# Minibinder designs against a cytochrome c domain-containing protein

The target was a cytochrome c domain-containing protein from Pseudomonadota.

Target sequence: MGFTTRLRPLTVSLLLFSATAIQAEIPSPDSDESIAKGSELYMHFCTECHGKDGRALMDVISDATDLTDPDVYYNGSTREDIYRSISDGAGVGMPPWKTQLSDEQDIWHLVNFIRSLWTEEQRSAQ

Starting binder: MSEFLRRIDALIEEYSKLLPPERAARTADFAREMARRFARAADPNSPELFQRMKRILAPLFDPNR

Computed backbone of the complex, before any changes:
């Protein structure tokens, strides 16, 4: 009768190097902070053509887009499409805003605000 | 048409004095482009068009922005 079991633990310190991918600087679509920043920019620059509610006023600028209806956007209604329309211009009356909104984050904040005017179904479909 | 664009150009010159020269030049170019687009898309004789353009331009020329 004699039980001697010797376990030698081999401690292998495996250094796991996780490659952390730096995420794009694009604000989250659902970020309340981004939508609030977009709302502020919208109230300063956009309401004279698109209205406070985004539905567009029809009496002076007839081609301003109704922003509440993603199906009527001249260049499409993906986030990237809306970004390009703000940055580079759209239709006859929408000028290229990139020289006035040179911080790309500000254009993305506007994109997130504009999408917040949609129903949840409309946002899910895009 | 030339009256609307002339009034807007005078307004842009006045507002440009509020900004540093490089920003004033970029903002003035943008404002003139917008005014030309408005003149093509709206009734250029509308008194409302000038007042609306003035409201659009004012925040662009805000030196605190």
């Amino acid at each position: 009768m004699g039980f001697t079991t010797r376990l030698r633990p081999l401690t292998v310190s495996l250094l796991l190097f996780s490659a952390t991918a730096i995420q794009a600087e694009i604000p989250s679509p659902d970020s309340d902070e981004s939508i609030a920043k977009g709302s502020e920019l919208y109230m300063h620059f956009c309401t004279e053509c698109h209205g406070k509610d985004g539905r567009a006023l029809m009496d002076v600028i007839s081609d301003a887009t109704d922003l509440t209806d993603p199906d009527v956007y001249y260049n499409g209604s993906t986030r990237e499409d809306i970004y390009r329309s703000i940055s580079d211009g759209a239709g006859v009356g929408m000028p290229p805003w990139k020289t006035q909104l040179s911080d790309e984050q500000d254009i993305w904040h506007l994109v997130n605000f504009i999408r917040s005017l949609w129903t949840e179904e409309q946002r899910s479909a895009q | 048409m030339s009256e609307f664009l002339r009034r807007i150009d005078a307004l842009i010159e006045e507002y440009s004095k509020l900004l540093p020269p490089e920003r004033a030049a970029r903002t003035a170019d943008f404002a003139r482009e917008m005014a030309r687009r408005f003149a093509r898309a709206a009734d250029p004789n509308s008194p409302e068009l000038f007042q609306r353009m003035k409201r659009i331009l004012a925040p662009l020329f805000d030196p605190n922005r």

All structures and binding effects here were computed, and only experiments could confirm them.

## 1. I56Y

I56, on the binder's third helix, lay against target E48. Replacing it with tyrosine was predicted to diminish binding. The ring kept E48 and reached target W97, but binder F38 lost target C49. The larger side chain may have shifted the binder without forming a compensating hydrogen bond. The starting design remained the running best.

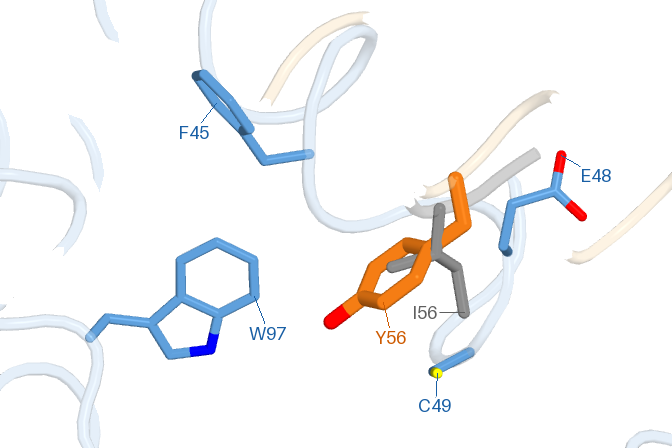
I56Y near target F45, E48 and W97, with the old side chain gray, the new one orange and target residues blue. In every panel, a dashed line is a polar contact in that particular model; the text follows the consensus of the predictions, so the two can differ.

## 2. F30S and A42E

On the binder's second helix, F30 rested on target P95, P96, W97 and Q100, while loop residue A42 only grazed target V60 and I61. The two mutations were predicted to diminish binding sharply and were dropped. No reliable bound structure emerged. Losing a ring that suited the proline and tryptophan surface was a plausible cause, as was placing a charge beside nonpolar residues.

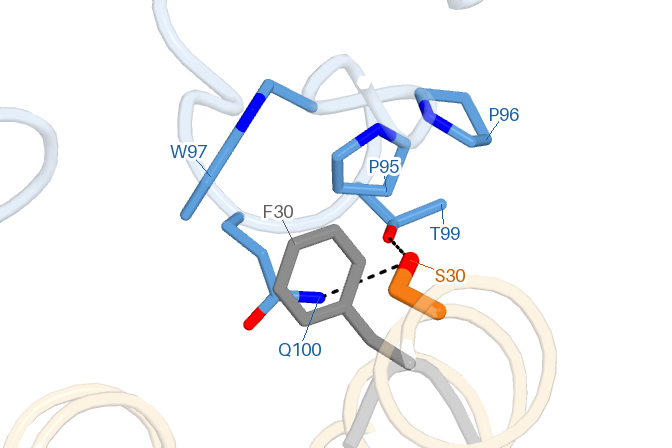
F30S near target P95, P96, W97 and Q100.

## 3. R52N

Binder R52, on the third helix, formed salt bridges with target E48 and D59, hydrogen-bonded to the E48 backbone and touched V60. Asparagine here was predicted to diminish binding, so arginine stayed. N52 retained only V60. A short, neutral side chain probably could not satisfy this acidic part of the target.

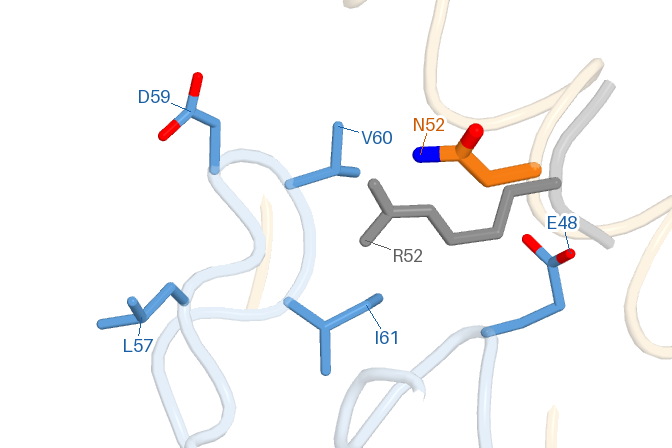
R52N near target E48, D59 and V60.

## 4. P59I

Further along the third helix, binder P59 touched target F45. The mutation to isoleucine was predicted to boost binding, and this design became the running best. I59 covered both H44 and F45 on a target helix, and binder L49 picked up target I61, although binder L60 lost target F45 and Q100. The branched side chain likely fitted the aromatic pair better, and removing proline may also have steadied the binder's helix.

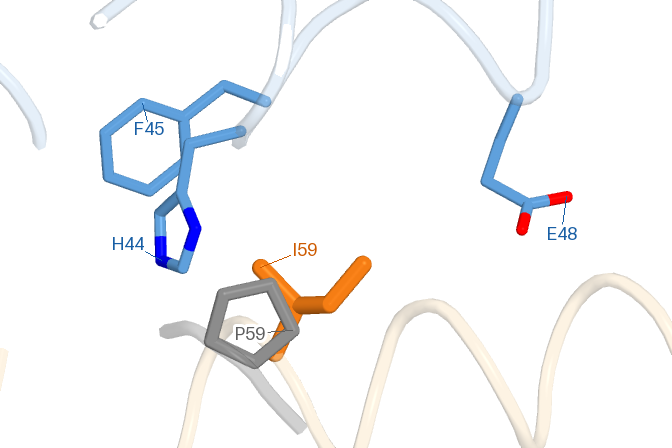
P59I near target H44 and F45.

## 5. I56Y

Binder I56, still resting on target E48, was again changed to tyrosine, now with I59 in place. This time the mutation was predicted to boost binding and joined the running best. Y56 packed against target F45, E48 and W97 and hydrogen-bonded to the F45 backbone, a bond absent in design 1. I59, one helical turn away, may have positioned the ring so that its hydroxyl could find a partner.

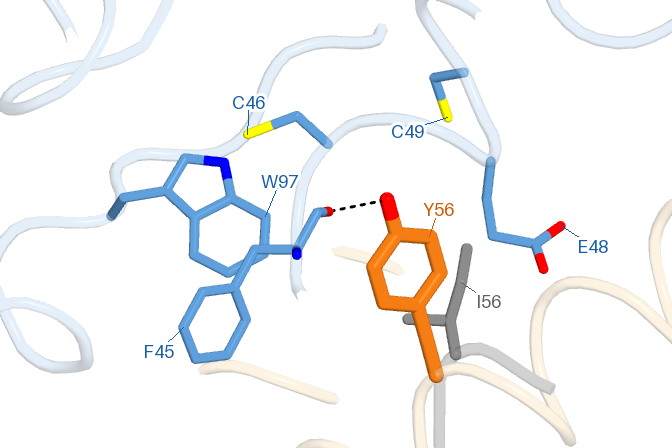
I56Y near target F45, E48 and W97.

## 6. R40W and L49M

R40, on the binder's second helix, brushed target V92, and L49, on the third, sat against target V60. Together the mutations were predicted to diminish binding greatly, and neither was kept. W40 settled on V92 and M49 reached both V60 and I61, while binder R55 lost its packing against target E48. These mostly added contacts did not explain so large a decline.

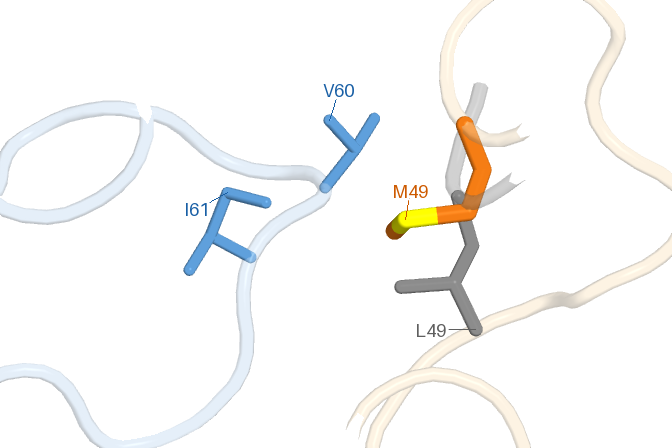
L49M near target V60 and I61.

## 7. R37E

From the second helix, binder R37 lay along the target loop from V92 to P95, hydrogen-bonding to the backbone of G91, V92 and M94. Reversing its charge was predicted to diminish binding severely, leaving the running best unchanged. E37 touched only G93. Arginine can donate hydrogen bonds to backbone carbonyls and glutamate cannot, which probably cost the binder its hold on this loop.

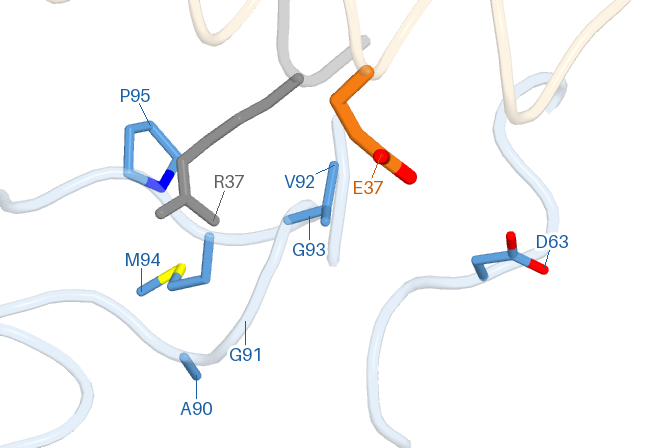
R37E near the target loop from G91 to P95.

## 8. Y15R

Y15, on the binder's first helix, had no lasting contact with the target. Arginine was predicted to leave binding about the same and was not adopted. R15 also stayed clear of the target, consistent with a position outside the interface.

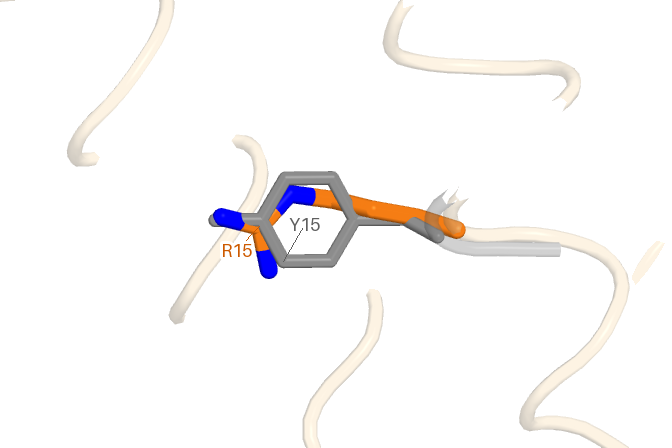
Y15R, with no target residue close enough to show.

## 9. T27L and Y56F

Binder T27, on the second helix, now only skimmed target Q100, while Y56 held the target's F45 backbone and packed on F45, E48 and W97. This design was predicted to diminish binding steeply and was set aside. Its placement on the target was too uncertain to assign contacts. Phenylalanine lacks the hydroxyl for the backbone bond, but leucine beside polar Q100 could also have contributed.

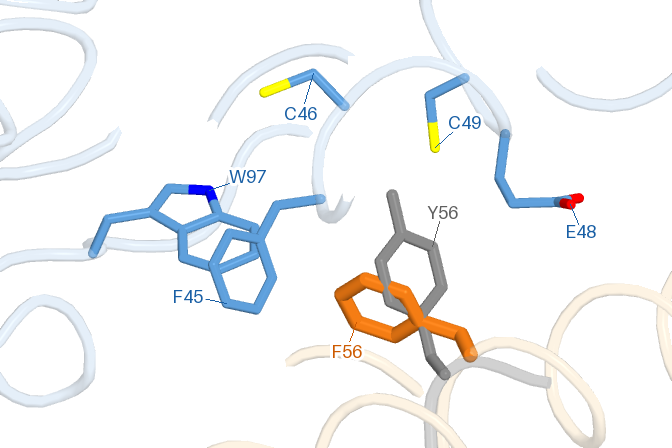
Y56F near target F45, E48 and W97.

## 10. R37Y and F38M

Binder R37 gripped the backbone of target G91, V92 and M94, and its neighbor F38 touched target C49 and I61. The pair of mutations was predicted to diminish binding by a wide margin and was discarded. Y37 turned toward target I61, hydrogen-bonding to D63 and the A64 backbone, and kept only G93 from the original loop. M38 retained just I61, and binder M34 lost target W97. The new bonds apparently could not replace the old ones, though either mutation may have been responsible.

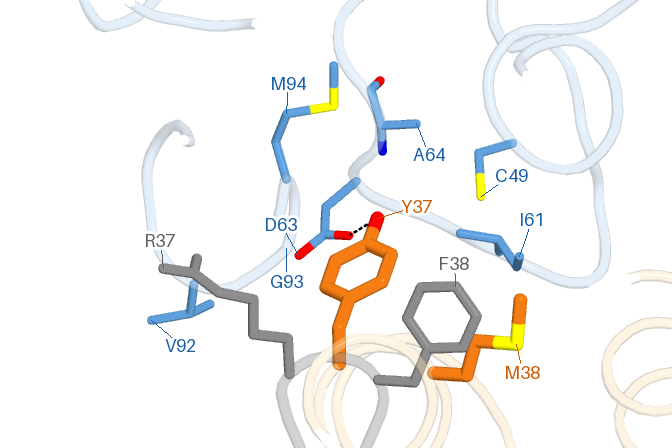
R37Y and F38M near target C49, I61, D63 and G93.

## 11. R26K

R26, on the binder's second helix, made only glancing contact with target Q100. With lysine, binding was predicted to be essentially unchanged, and the running best stood. K26 lightly brushed target T99 and Q100, so one long cation seemed as good as another at this edge.

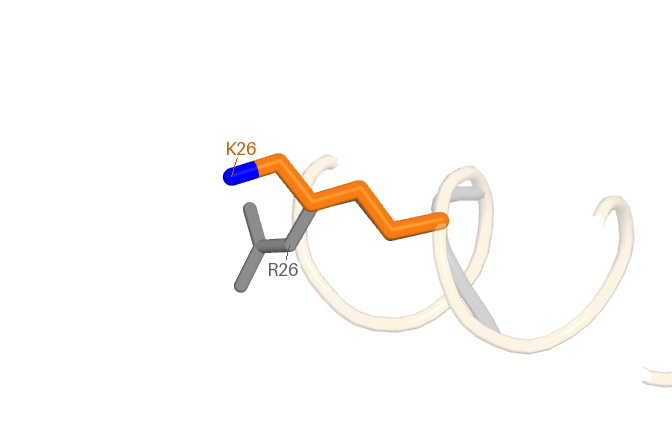
R26K, shown without any nearby target residues.

## 12. A25R and R52K

A25, on the binder's second helix, had no regular target partner. R52 now packed against target E48, with a salt bridge and a backbone hydrogen bond, but no longer reached D59. The combination was predicted to boost binding, and both mutations entered the running best. R25 stayed off the target. K52 kept the bonds to E48, added a salt bridge to D59 and lay against V60 and I61. Lysine's compact charged tip may have fitted better between the acids, although this design alone could not separate the mutations.

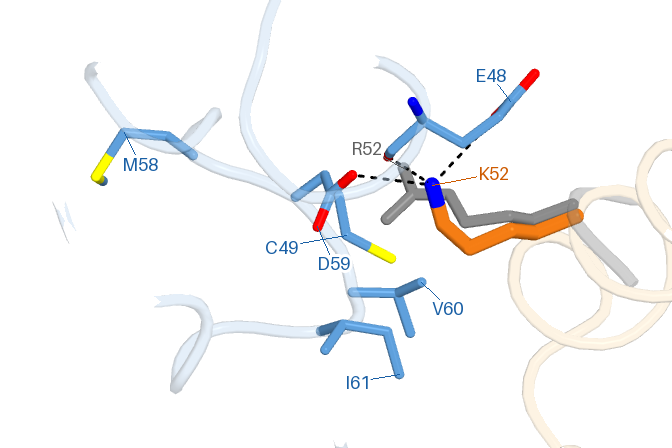
R52K near target E48, D59, V60 and I61.

## 13. R37M

Binder R37, still bonded to the backbone of target G91, V92 and M94, was changed to methionine. This was predicted to diminish binding drastically, and arginine was retained. M37 still packed along G93, M94 and P95 but made no hydrogen bonds. As with glutamate and tyrosine, the bonds to this loop disappeared, suggesting that they mattered more than side-chain length or packing alone.

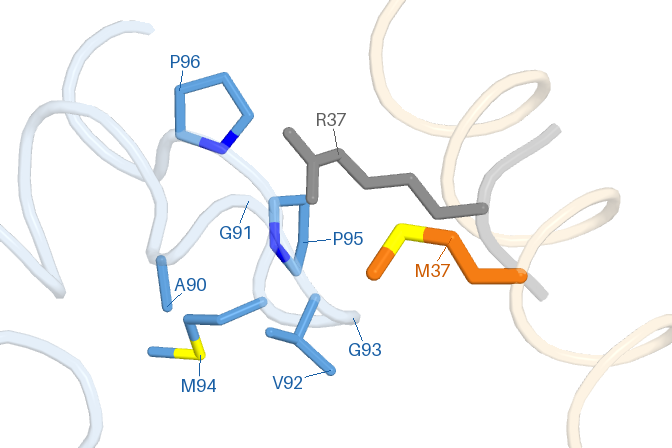
R37M near the target loop from G91 to P95.

## 14. K52R and Y56I

Binder K52 bridged target E48 and D59 beside V60 and I61, while Y56 contacted target F45, E48 and W97. Restoring both starting residues was predicted to diminish binding heavily, so the running best was kept. R52 and I56 each touched only E48. The lost D59 salt bridge, F45 backbone bond and nonpolar packing probably all contributed.

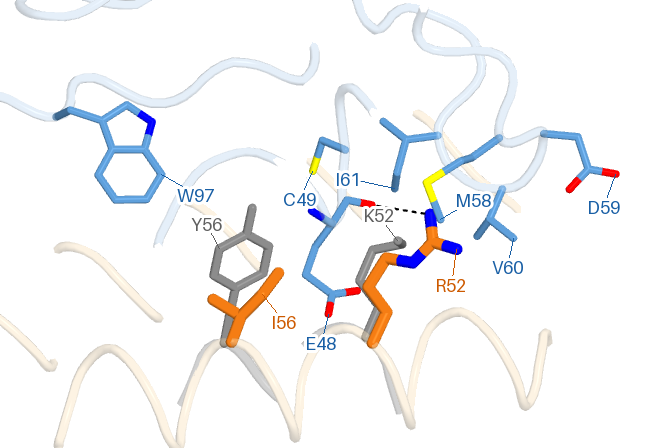
K52R and Y56I near target E48, D59, V60 and W97.

## 15. F30W and E48K

Binder F30 covered target P95, P96, W97 and Q100, and the binder's own E48, on its third helix, touched target V60. The design was predicted to diminish binding markedly and was not carried forward. No dependable arrangement of the complex was found. Tryptophan may have been too bulky for a site that fitted phenylalanine, but the charge reversal could equally have disturbed the binder.

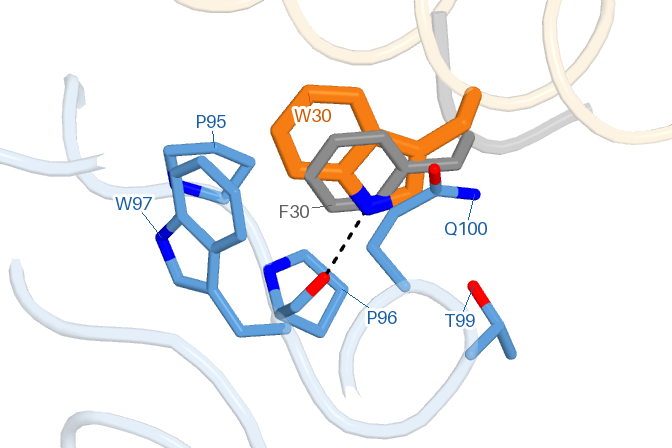
F30W near target P95, P96, W97 and Q100.

## 16. K52R

Binder K52, paired with target E48 and D59 and resting on V60 and I61, was changed on its own. Arginine was predicted to diminish binding, and lysine stayed. R52 held E48 and V60 but lost D59 and I61. This supported a benefit from lysine itself in design 12, likely from engaging both acids. The decline was smaller than in design 14, implying that Y56 mattered there too.

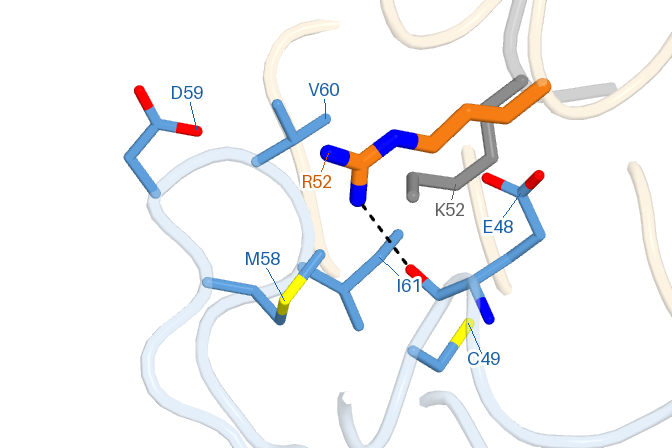
K52R near target E48, D59, V60 and I61.

## 17. R65F

The binder's last residue, R65, touched target F45 and hydrogen-bonded to the side chain and backbone of target Q100. Phenylalanine was predicted to leave binding roughly level and was not kept. F65 gave up those bonds and packed against H44 and F45, while binder L60 regained target W97. Added packing may have offset the lost polar contacts.

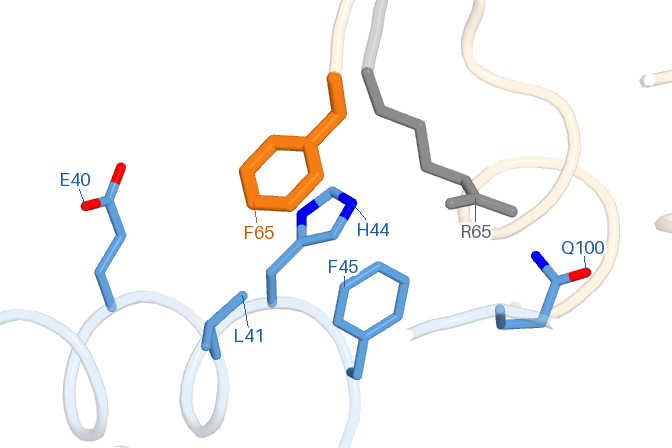
R65F near target H44, F45 and Q100.

## What the target favored

Design 12 was the best overall, carrying A25R, R52K, I56Y and P59I. It was predicted to bind far better than the starting design, with a confidently modelled interface.

Final binder: MSEFLRRIDALIEEYSKLLPPERARRTADFAREMARRFARAADPNSPELFQKMKRYLAILFDPNR

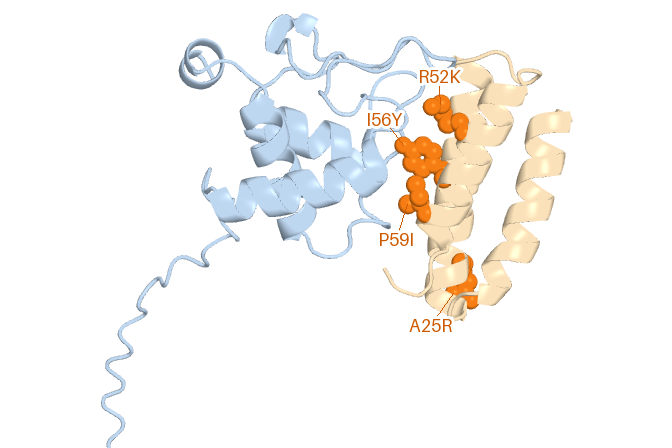
The final complex, with the target pale blue, the binder pale orange and the mutated side chains as orange spheres.

The predictions favored arginine at binder position 37, donating hydrogen bonds to the backbone of target G91, V92 and M94. Acidic, aromatic and nonpolar replacements all fared much worse. Position 52 favored a long cation between target E48 and D59, with lysine ahead of arginine in the final setting. Target H44 and F45 suited isoleucine at binder position 59. With that in place, position 56 favored tyrosine, its ring against target F45 and W97 and its hydroxyl available to the F45 backbone.

Binder F30 and M34 covered target P95 and W97, while F38 and L49 met target I61. Designs that changed F30, F38 or L49 did poorly, although each carried a second mutation. Positions 15, 26 and 65 tolerated the replacements tried. Overall, the predictions favored keeping this nonpolar packing and avoiding mutations that traded the loop's backbone bonds or the acidic site's salt bridges for other contacts.